Shaping an antibody Fv against an OB-fold protein

The surface our binder covers is built mostly from beta strands, with a few loop residues alongside. It mixes aliphatic and aromatic side chains with polar and charged ones. It belongs to a nucleic acid binding OB-fold protein of the tRNA/helicase type, from a mine drainage metagenome.

The target sequence is: MPASTPPKTFISDLRPSHTVTIEASVVQLDPVREITQRDGTKKKVRSGRLKDETGEVSLVLWGNEVELVVEGDHVRIIHGWVKDYQGQPQISLGWTGKLEKL

The starting antibody Fv is: VH: QVQLVQSGAEVKKPGASVKVSCKASGYTFTDYGMNWMRQAPGQGLEWMGWIDPKSGAITYADKFQGRVTFTLDTSISTAYMELSRLRSDDTAVYYCARDYYDDYYYAYTIDIWGQGTLVTVSS VL: DVVMTQSPLSLPVTLGQPASISCRSSQSLNYNDIFSYDHWYLQKPGQSPQLLIYLVSIRFSGVPDRFSGSGSGTDFTLKISRVEAEDVGVYYCMQSTNLPDTFGQGTKLEIK

In silico complex, binder last:
Amino acid sequence: MPASTPPKTFISDLRPSHTVTIEASVVQLDPVREITQRDGTKKKVRSGRLKDETGEVSLVLWGNEVELVVEGDHVRIIHGWVKDYQGQPQISLGWTGKLEKL
Amino acid sequence: QVQLVQSGAEVKKPGASVKVSCKASGYTFTDYGMNWMRQAPGQGLEWMGWIDPKSGAITYADKFQGRVTFTLDTSISTAYMELSRLRSDDTAVYYCARDYYDDYYYAYTIDIWGQGTLVTVSS
Amino acid sequence: DVVMTQSPLSLPVTLGQPASISCRSSQSLNYNDIFSYDHWYLQKPGQSPQLLIYLVSIRFSGVPDRFSGSGSGTDFTLKISRVEAEDVGVYYCMQSTNLPDTFGQGTKLEIK
Repeated sequence: MPASTPPKTFISDLRPSHTVTIEASVVQLDPVREITQRDGTKKKVRSGRLKDETGEVSLVLWGNEVELVVEGDHVRIIHGWVKDYQGQPQISLGWTGKLEKL
Repeated sequence: QVQLVQSGAEVKKPGASVKVSCKASGYTFTDYGMNWMRQAPGQGLEWMGWIDPKSGAITYADKFQGRVTFTLDTSISTAYMELSRLRSDDTAVYYCARDYYDDYYYAYTIDIWGQGTLVTVSS
Repeated sequence: DVVMTQSPLSLPVTLGQPASISCRSSQSLNYNDIFSYDHWYLQKPGQSPQLLIYLVSIRFSGVPDRFSGSGSGTDFTLKISRVEAEDVGVYYCMQSTNLPDTFGQGTKLEIK
């Protein structure tokens, strides 16, 4: 049985509350930041932007994910989560998401 | 229906201690953190700290460190807050409130509040 | 500790008119460029506080859509598009970016 690649979704077609597979360039990464959780422990977070031929979308990376990419990388996100915040989509990996450098 | 029901009003003298109970119903007690707040008469809200019923982890606000103790009895789904060495400026309504974690946004919020317990400290 | 400063502290409003409440934090509440940990509560007369808005702009379950929140960084706003009698009470902003959680001093909304 041949291996299948999940069909990719263009950024202009993203819809909240769905998992997607996209291919995009990392065009912006913000500095890594830490938040203090209720128990006093720290959790890392990093935002950025992904771009394909149809548009741009926000990327949010958590914990150990914050070091997976650098600006200029071309990546495939497989089964990433699309969330809505203030009317704008954003992508995170979540439990199901994988990030591949291309 | 999710509820937090607190013990009744108390009158205390300076130097005493008070222990307020907060009984949870309508949800799995150990799945949600518990916050404690207070509100002095005619004033705003002040966060006192938080306890995780699952792990037992506790965070006290620095202002109350050394005077406040949070405890639990998970067999009856009840949280307790004890404040010692009471002063007249500890007169307030004390609230327990449930901590809800929104895993979609990776954020905590305080969603359900108890009815409040008036503690009056008078000489 | 992060200081939350509300304006105005007293807000008389005619029924059916819009209302706006500002909250400013002494430190940035940005979690990243997308999220800020600013929340809004209403305490109706004689009641315990109830959650209205969390994460700046997300309405809690059952909150009418006439309530909206906006802002980022240090500046946050709660708007009521059309004030109803049930909206009277004291409004608090609250931050949870940095321990301890801290509340604004409250804005008393009343019908004039």

Every structure and outcome here is computed, and none has been confirmed by experiment. Binder residues are marked HC for the heavy chain or LC for the light chain, and numbering is sequential along each chain rather than by an antibody scheme. Each mutant is made from the running best and compared with it.

We begin with HC Y104R + LC Y31H, which replaces a tyrosine in CDR-H3 and another in CDR-L1. The starting design has no reliable placement on the target, so we cannot say what either touches. If these mutations are applied, predicted binding goes down. The mutant cannot be placed reliably either, so no contacts explain the loss.

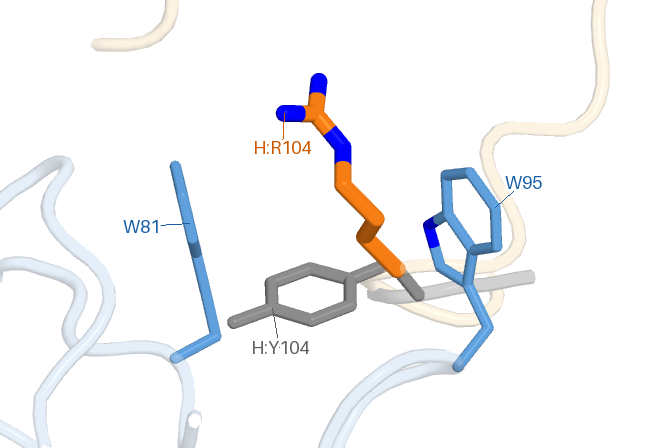
HC Y104R with the old binder laid onto the new pose, showing the old side chain in gray, the new one in orange, and target W81 and W95 in blue. In every panel, a dashed line is a polar contact in that particular model; the text counts only contacts that most of the models share.

HC Y106A + LC S36A removes an aromatic ring from CDR-H3 and a hydroxyl from CDR-L1, again with no known partners. If I had to sum up the prediction in a word, it would be worse. The pose stays uncertain, leaving the cause open, and we keep the starting design.

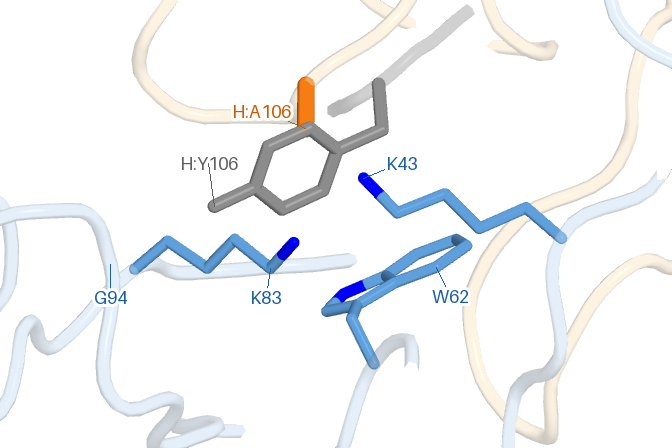
HC Y106A with target K43, W62, K83 and G94.

LC D33P + LC I58D takes an acid out of CDR-L1 and puts one into CDR-L2. Neither old residue has contacts we can trust. The change helps predicted binding, and this mutant becomes the running best. A credible pose now appears, with LC P33 resting against target D30 and LC D58 grazing target K83. Proline may stiffen the loop and remove repulsion between aspartates, while the new acid may suit the nearby lysine. We cannot divide the credit between them.

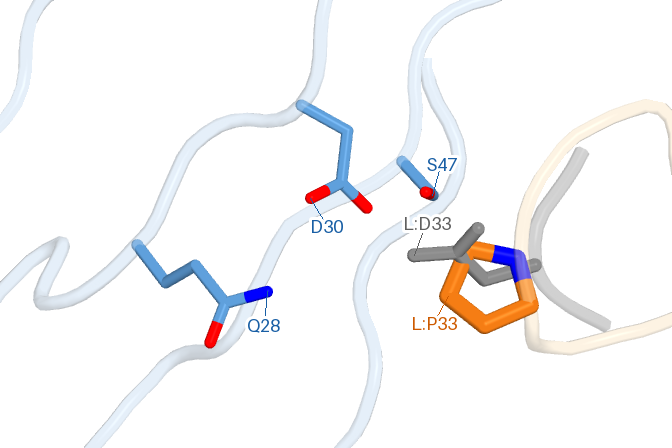
LC D33P with target Q28, D30 and S47.

LC Y31R + LC Y37K puts positive charges into CDR-L1. LC Y31 lies against target I35 and V45, and LC Y37 just reaches target I35 and W62. Predicted binding is far worse than that of the running best. The pose becomes unreliable, plausibly because this hydrophobic patch offers little to repay charged groups for losing their water.

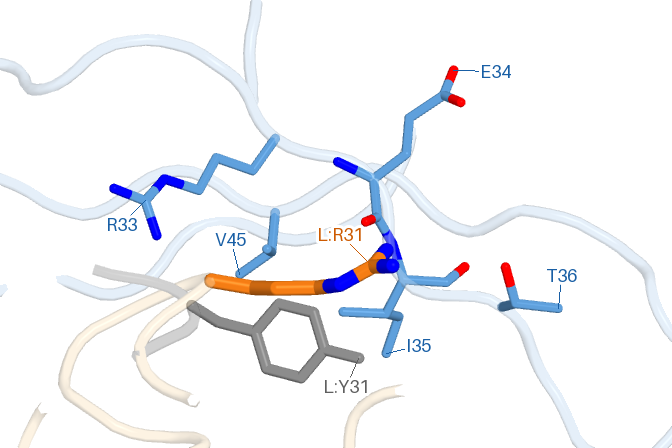
LC Y31R laid onto the earlier design's pose, with target R33, I35 and V45.

In LC F35W + LC D101Q, the CDR-L1 phenylalanine starts out nestled against target V60, W62 and Y85, and the CDR-L3 aspartate forms a salt bridge with target R38. With both mutations applied, binding is expected to fall sharply. No dependable pose remains. Tryptophan may be too bulky and glutamine lacks the charge for a salt bridge, so either could be responsible.

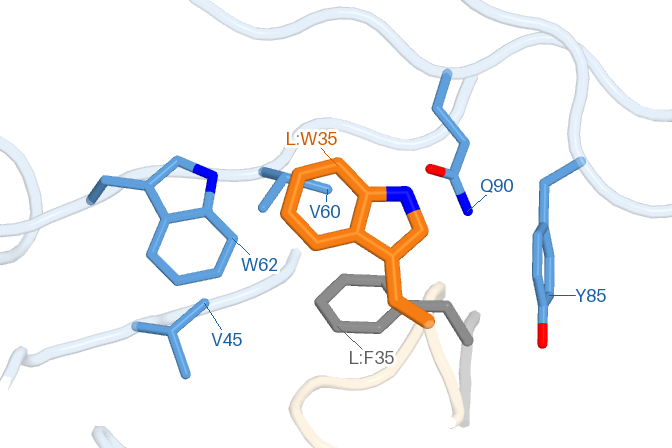
LC F35W laid onto the earlier design's pose, with target V60, W62 and Y85.

LC I34G removes a CDR-L1 side chain that contacts target S47, S58 and Q90, at a position that also makes a backbone hydrogen bond to that glutamine. In a word, the prediction is worse. The binder loses its clear placement, probably because glycine both gives up the packing and loosens the backbone.

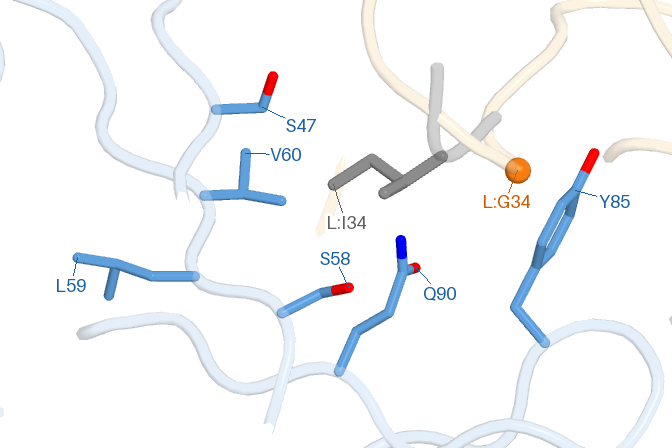
LC I34G with target S47, S58 and Q90.

LC N32L replaces a CDR-L1 asparagine lying against target D30 and S47. The change is about neutral for predicted binding and is not kept. Leucine only brushes target S47, and LC S57 loses its packing against target Q86. Added hydrophobicity seems to buy little without a close fit.

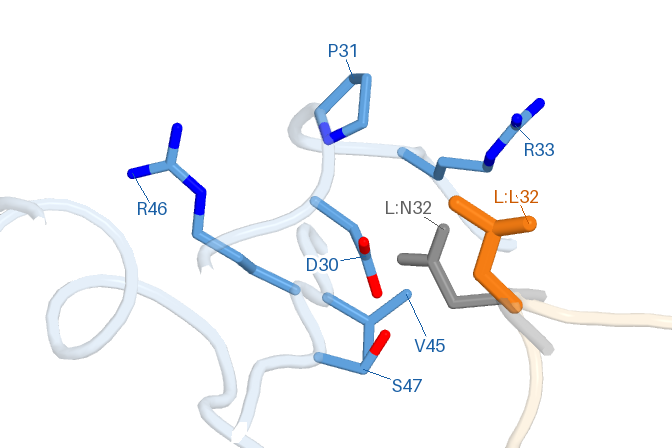
LC N32L with target D30, V45, R46 and S47.

LC D101E lengthens the acid that pairs with target R38 by one methylene. Modelled binding is worse than that of the running best, and the pose is no longer trustworthy. Since the charge is unchanged, we can infer that this site is sensitive to reach and geometry.

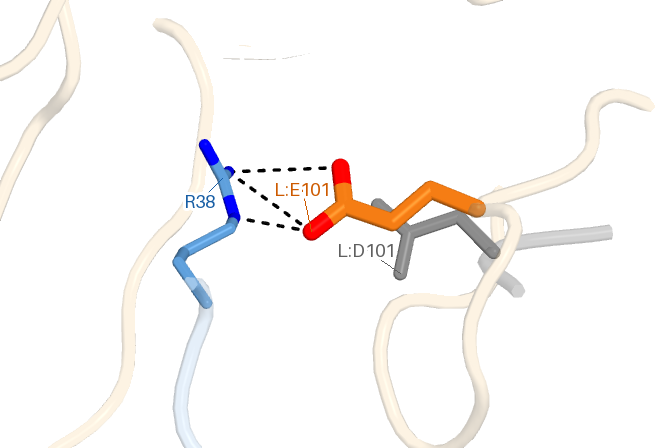
LC D101E with target R38.

LC N32L + LC Y37F again replaces the asparagine beside target D30 and S47, and removes the hydroxyl from the tyrosine that skims target I35 and W62. If we apply both, predicted binding stays about flat, so the running best stands. LC L32 now meets target V45, R46, S47 and V60, LC F37 leans on target I35, and HC Y104 hydrogen bonds to the backbone of target K83. However, LC F35 loses its packing with target V60, as do LC V56 and LC S57 with target Q86. The gains and losses may cancel.

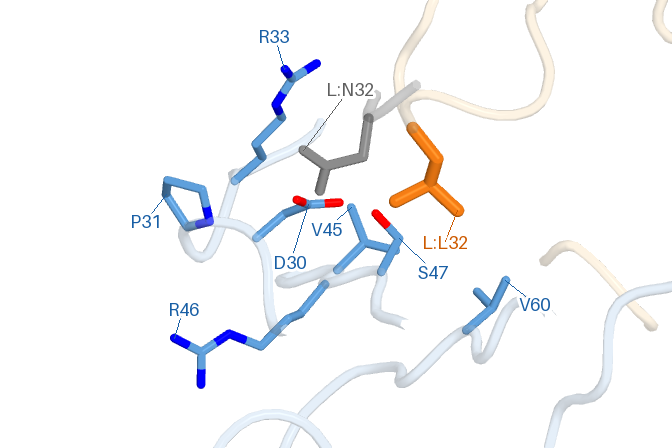
LC N32L with target V45, R46, S47 and V60.

LC F35D + LC D101W puts an acid in place of the ring against target V60, W62 and Y85, and a ring in place of the acid paired with target R38. Summed up briefly, the prediction is much worse. The binder has no convincing pose. Both sites look mismatched, with a charge facing nonpolar side chains and an arginine deprived of an acidic partner.

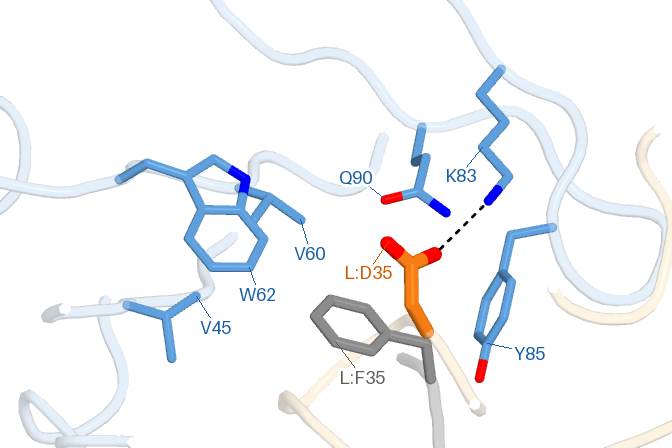
LC F35D with target V60, W62 and Y85.

HC Y105K + LC S36V changes a CDR-H3 tyrosine resting on target K83 and a CDR-L1 serine with a backbone hydrogen bond to target Y85. The change badly hurts predicted binding and leaves the placement uncertain. Lysine may repel the target's lysine, and branched valine may disturb the loop, but the effects are not separated.

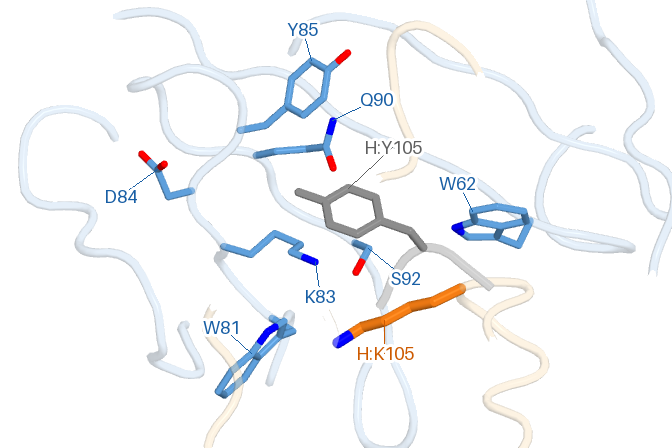
HC Y105K with target W81, K83, Y85 and Q90.

LC N32V + LC Y37F returns to the asparagine against target D30 and S47 and the tyrosine lightly touching target I35 and W62. Predicted binding is better than that of the running best, and both mutations are carried forward. LC V32 fits against target V45, R46 and S47, LC F37 makes no lasting target contact, and LC Y31 gains contact with target W62. This mutant differs from LC N32L + LC Y37F only at LC position 32, so valine is favored over leucine in this setting, perhaps because its compact shape seats more easily. Whether LC Y37F contributes is unresolved.

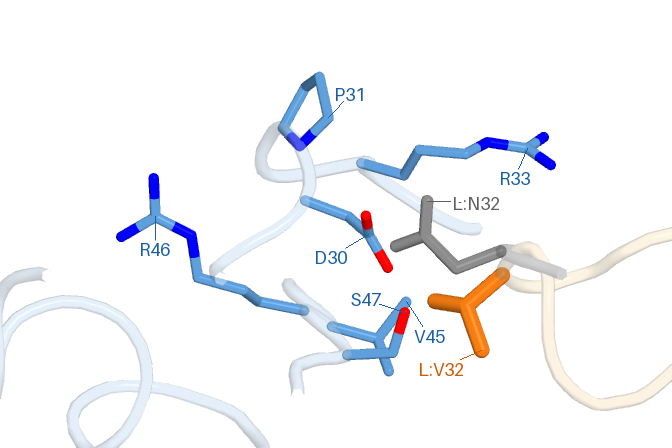
LC N32V with target D30, V45, R46 and S47.

LC Y31V shrinks a residue that now contacts target I35 and W62 and makes a backbone hydrogen bond to target R33. If this mutation is applied, predicted binding goes up greatly, giving a new running best. Valine retains only the contact with target I35. Elsewhere, HC N35 gains a hydrogen bond to target R38, while LC I34 loses touch with target V60. These contacts hardly explain so large a gain, though a smaller nonpolar side chain may let the whole Fv settle better.

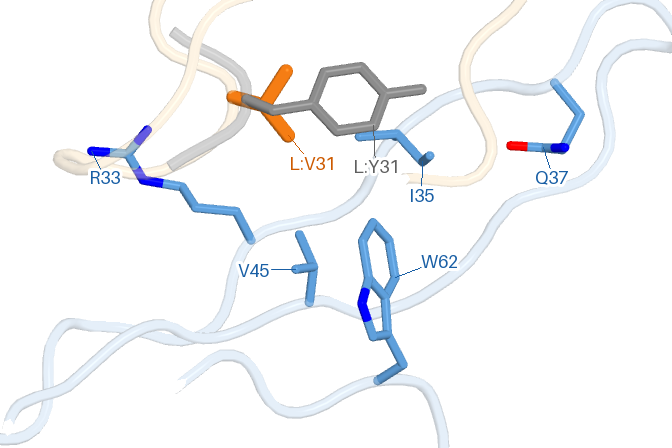
LC Y31V with target R33, I35 and W62.

HC D102G removes a CDR-H3 aspartate that forms a salt bridge with target K83. My one word for the predicted result is worse. Glycine finds no stable partner, and HC Y104 loses its packing with target W81 and its hydrogen bonds to the backbone of target W81 and Q90. HC Y105 gains contact with target W95 and HC Y106 hydrogen bonds to target K43, apparently without making up the loss. The aspartate likely helps position the whole loop.

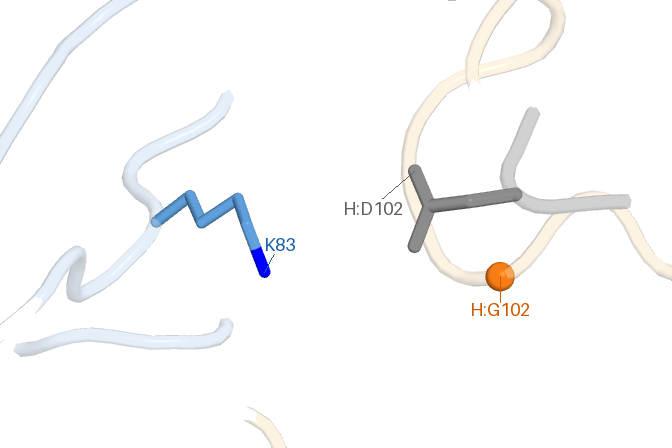
HC D102G with target K83.

HC Y104R + LC F35M replaces two aromatics. HC Y104 lies against target W81, K83 and S92 and hydrogen bonds to the backbone of target W81, Q90 and S92, while LC F35 sits against target V60, W62 and Y85. The change hurts predicted binding. Arginine keeps only the packing with target W81, and methinine merely grazes target W62, Y85 and Q90. HC Y105 trades its hydrogen bond with target Q90 for one with target W81, and LC V31 picks up target V45 and W62. Meanwhile, HC D102 loses its salt bridge and LC P33 leaves target D30. Flexible side chains probably fill these sites less well than rings, though neither mutation is tested alone.

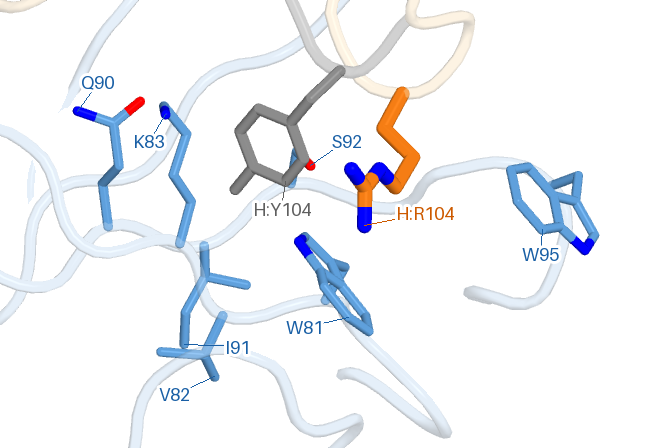
HC Y104R with target W81, K83, Q90 and S92.

The overall best design carries LC Y31V + LC N32V + LC D33P + LC Y37F + LC I58D. It has a confidently modelled interface and is predicted to bind far better than the start.

Its sequence is: VH: QVQLVQSGAEVKKPGASVKVSCKASGYTFTDYGMNWMRQAPGQGLEWMGWIDPKSGAITYADKFQGRVTFTLDTSISTAYMELSRLRSDDTAVYYCARDYYDDYYYAYTIDIWGQGTLVTVSS VL: DVVMTQSPLSLPVTLGQPASISCRSSQSLNVVPIFSFDHWYLQKPGQSPQLLIYLVSDRFSGVPDRFSGSGSGTDFTLKISRVEAEDVGVYYCMQSTNLPDTFGQGTKLEIK

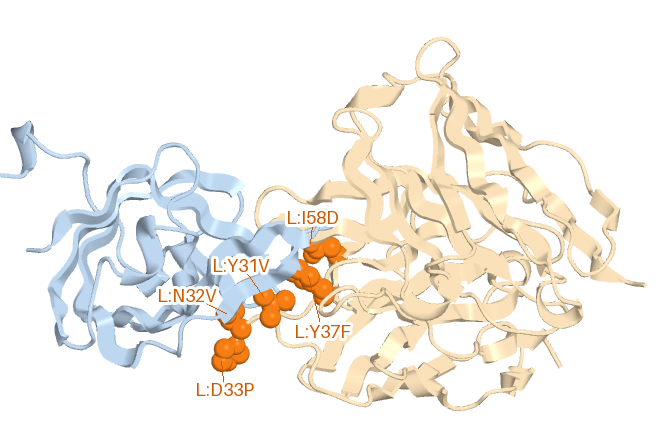
The whole final complex, with the target in pale blue, the binder in pale orange, and side chains that differ from the start as orange spheres.

What does this target want from a binder? The predictions favor a largely nonpolar CDR-L1 along its strands. That means compact valines at LC 31 and LC 32 against target I35 and V45 respectively, proline at LC 33 beside target D30, isoleucine at LC 34 by target Q90, and phenylalanine at LC 35 against target V60, W62 and Y85. In CDR-H3, they favor keeping HC Y104 and HC Y105 around target W81, K83 and Q90.

They also favor acids facing target R38 and K83. In the final model, LC D101 and HC D99 pair with the arginine, while HC D102 and LC D58 pair with the lysine, and at LC 101 even glutamate is a poorer fit. The predictions argue against glycine at LC 34 or HC 102. Less certainly, since the evidence comes from paired mutations, they argue against putting charges on the hydrophobic patch, facing target K83 with a lysine, or replacing the well-seated aromatic rings.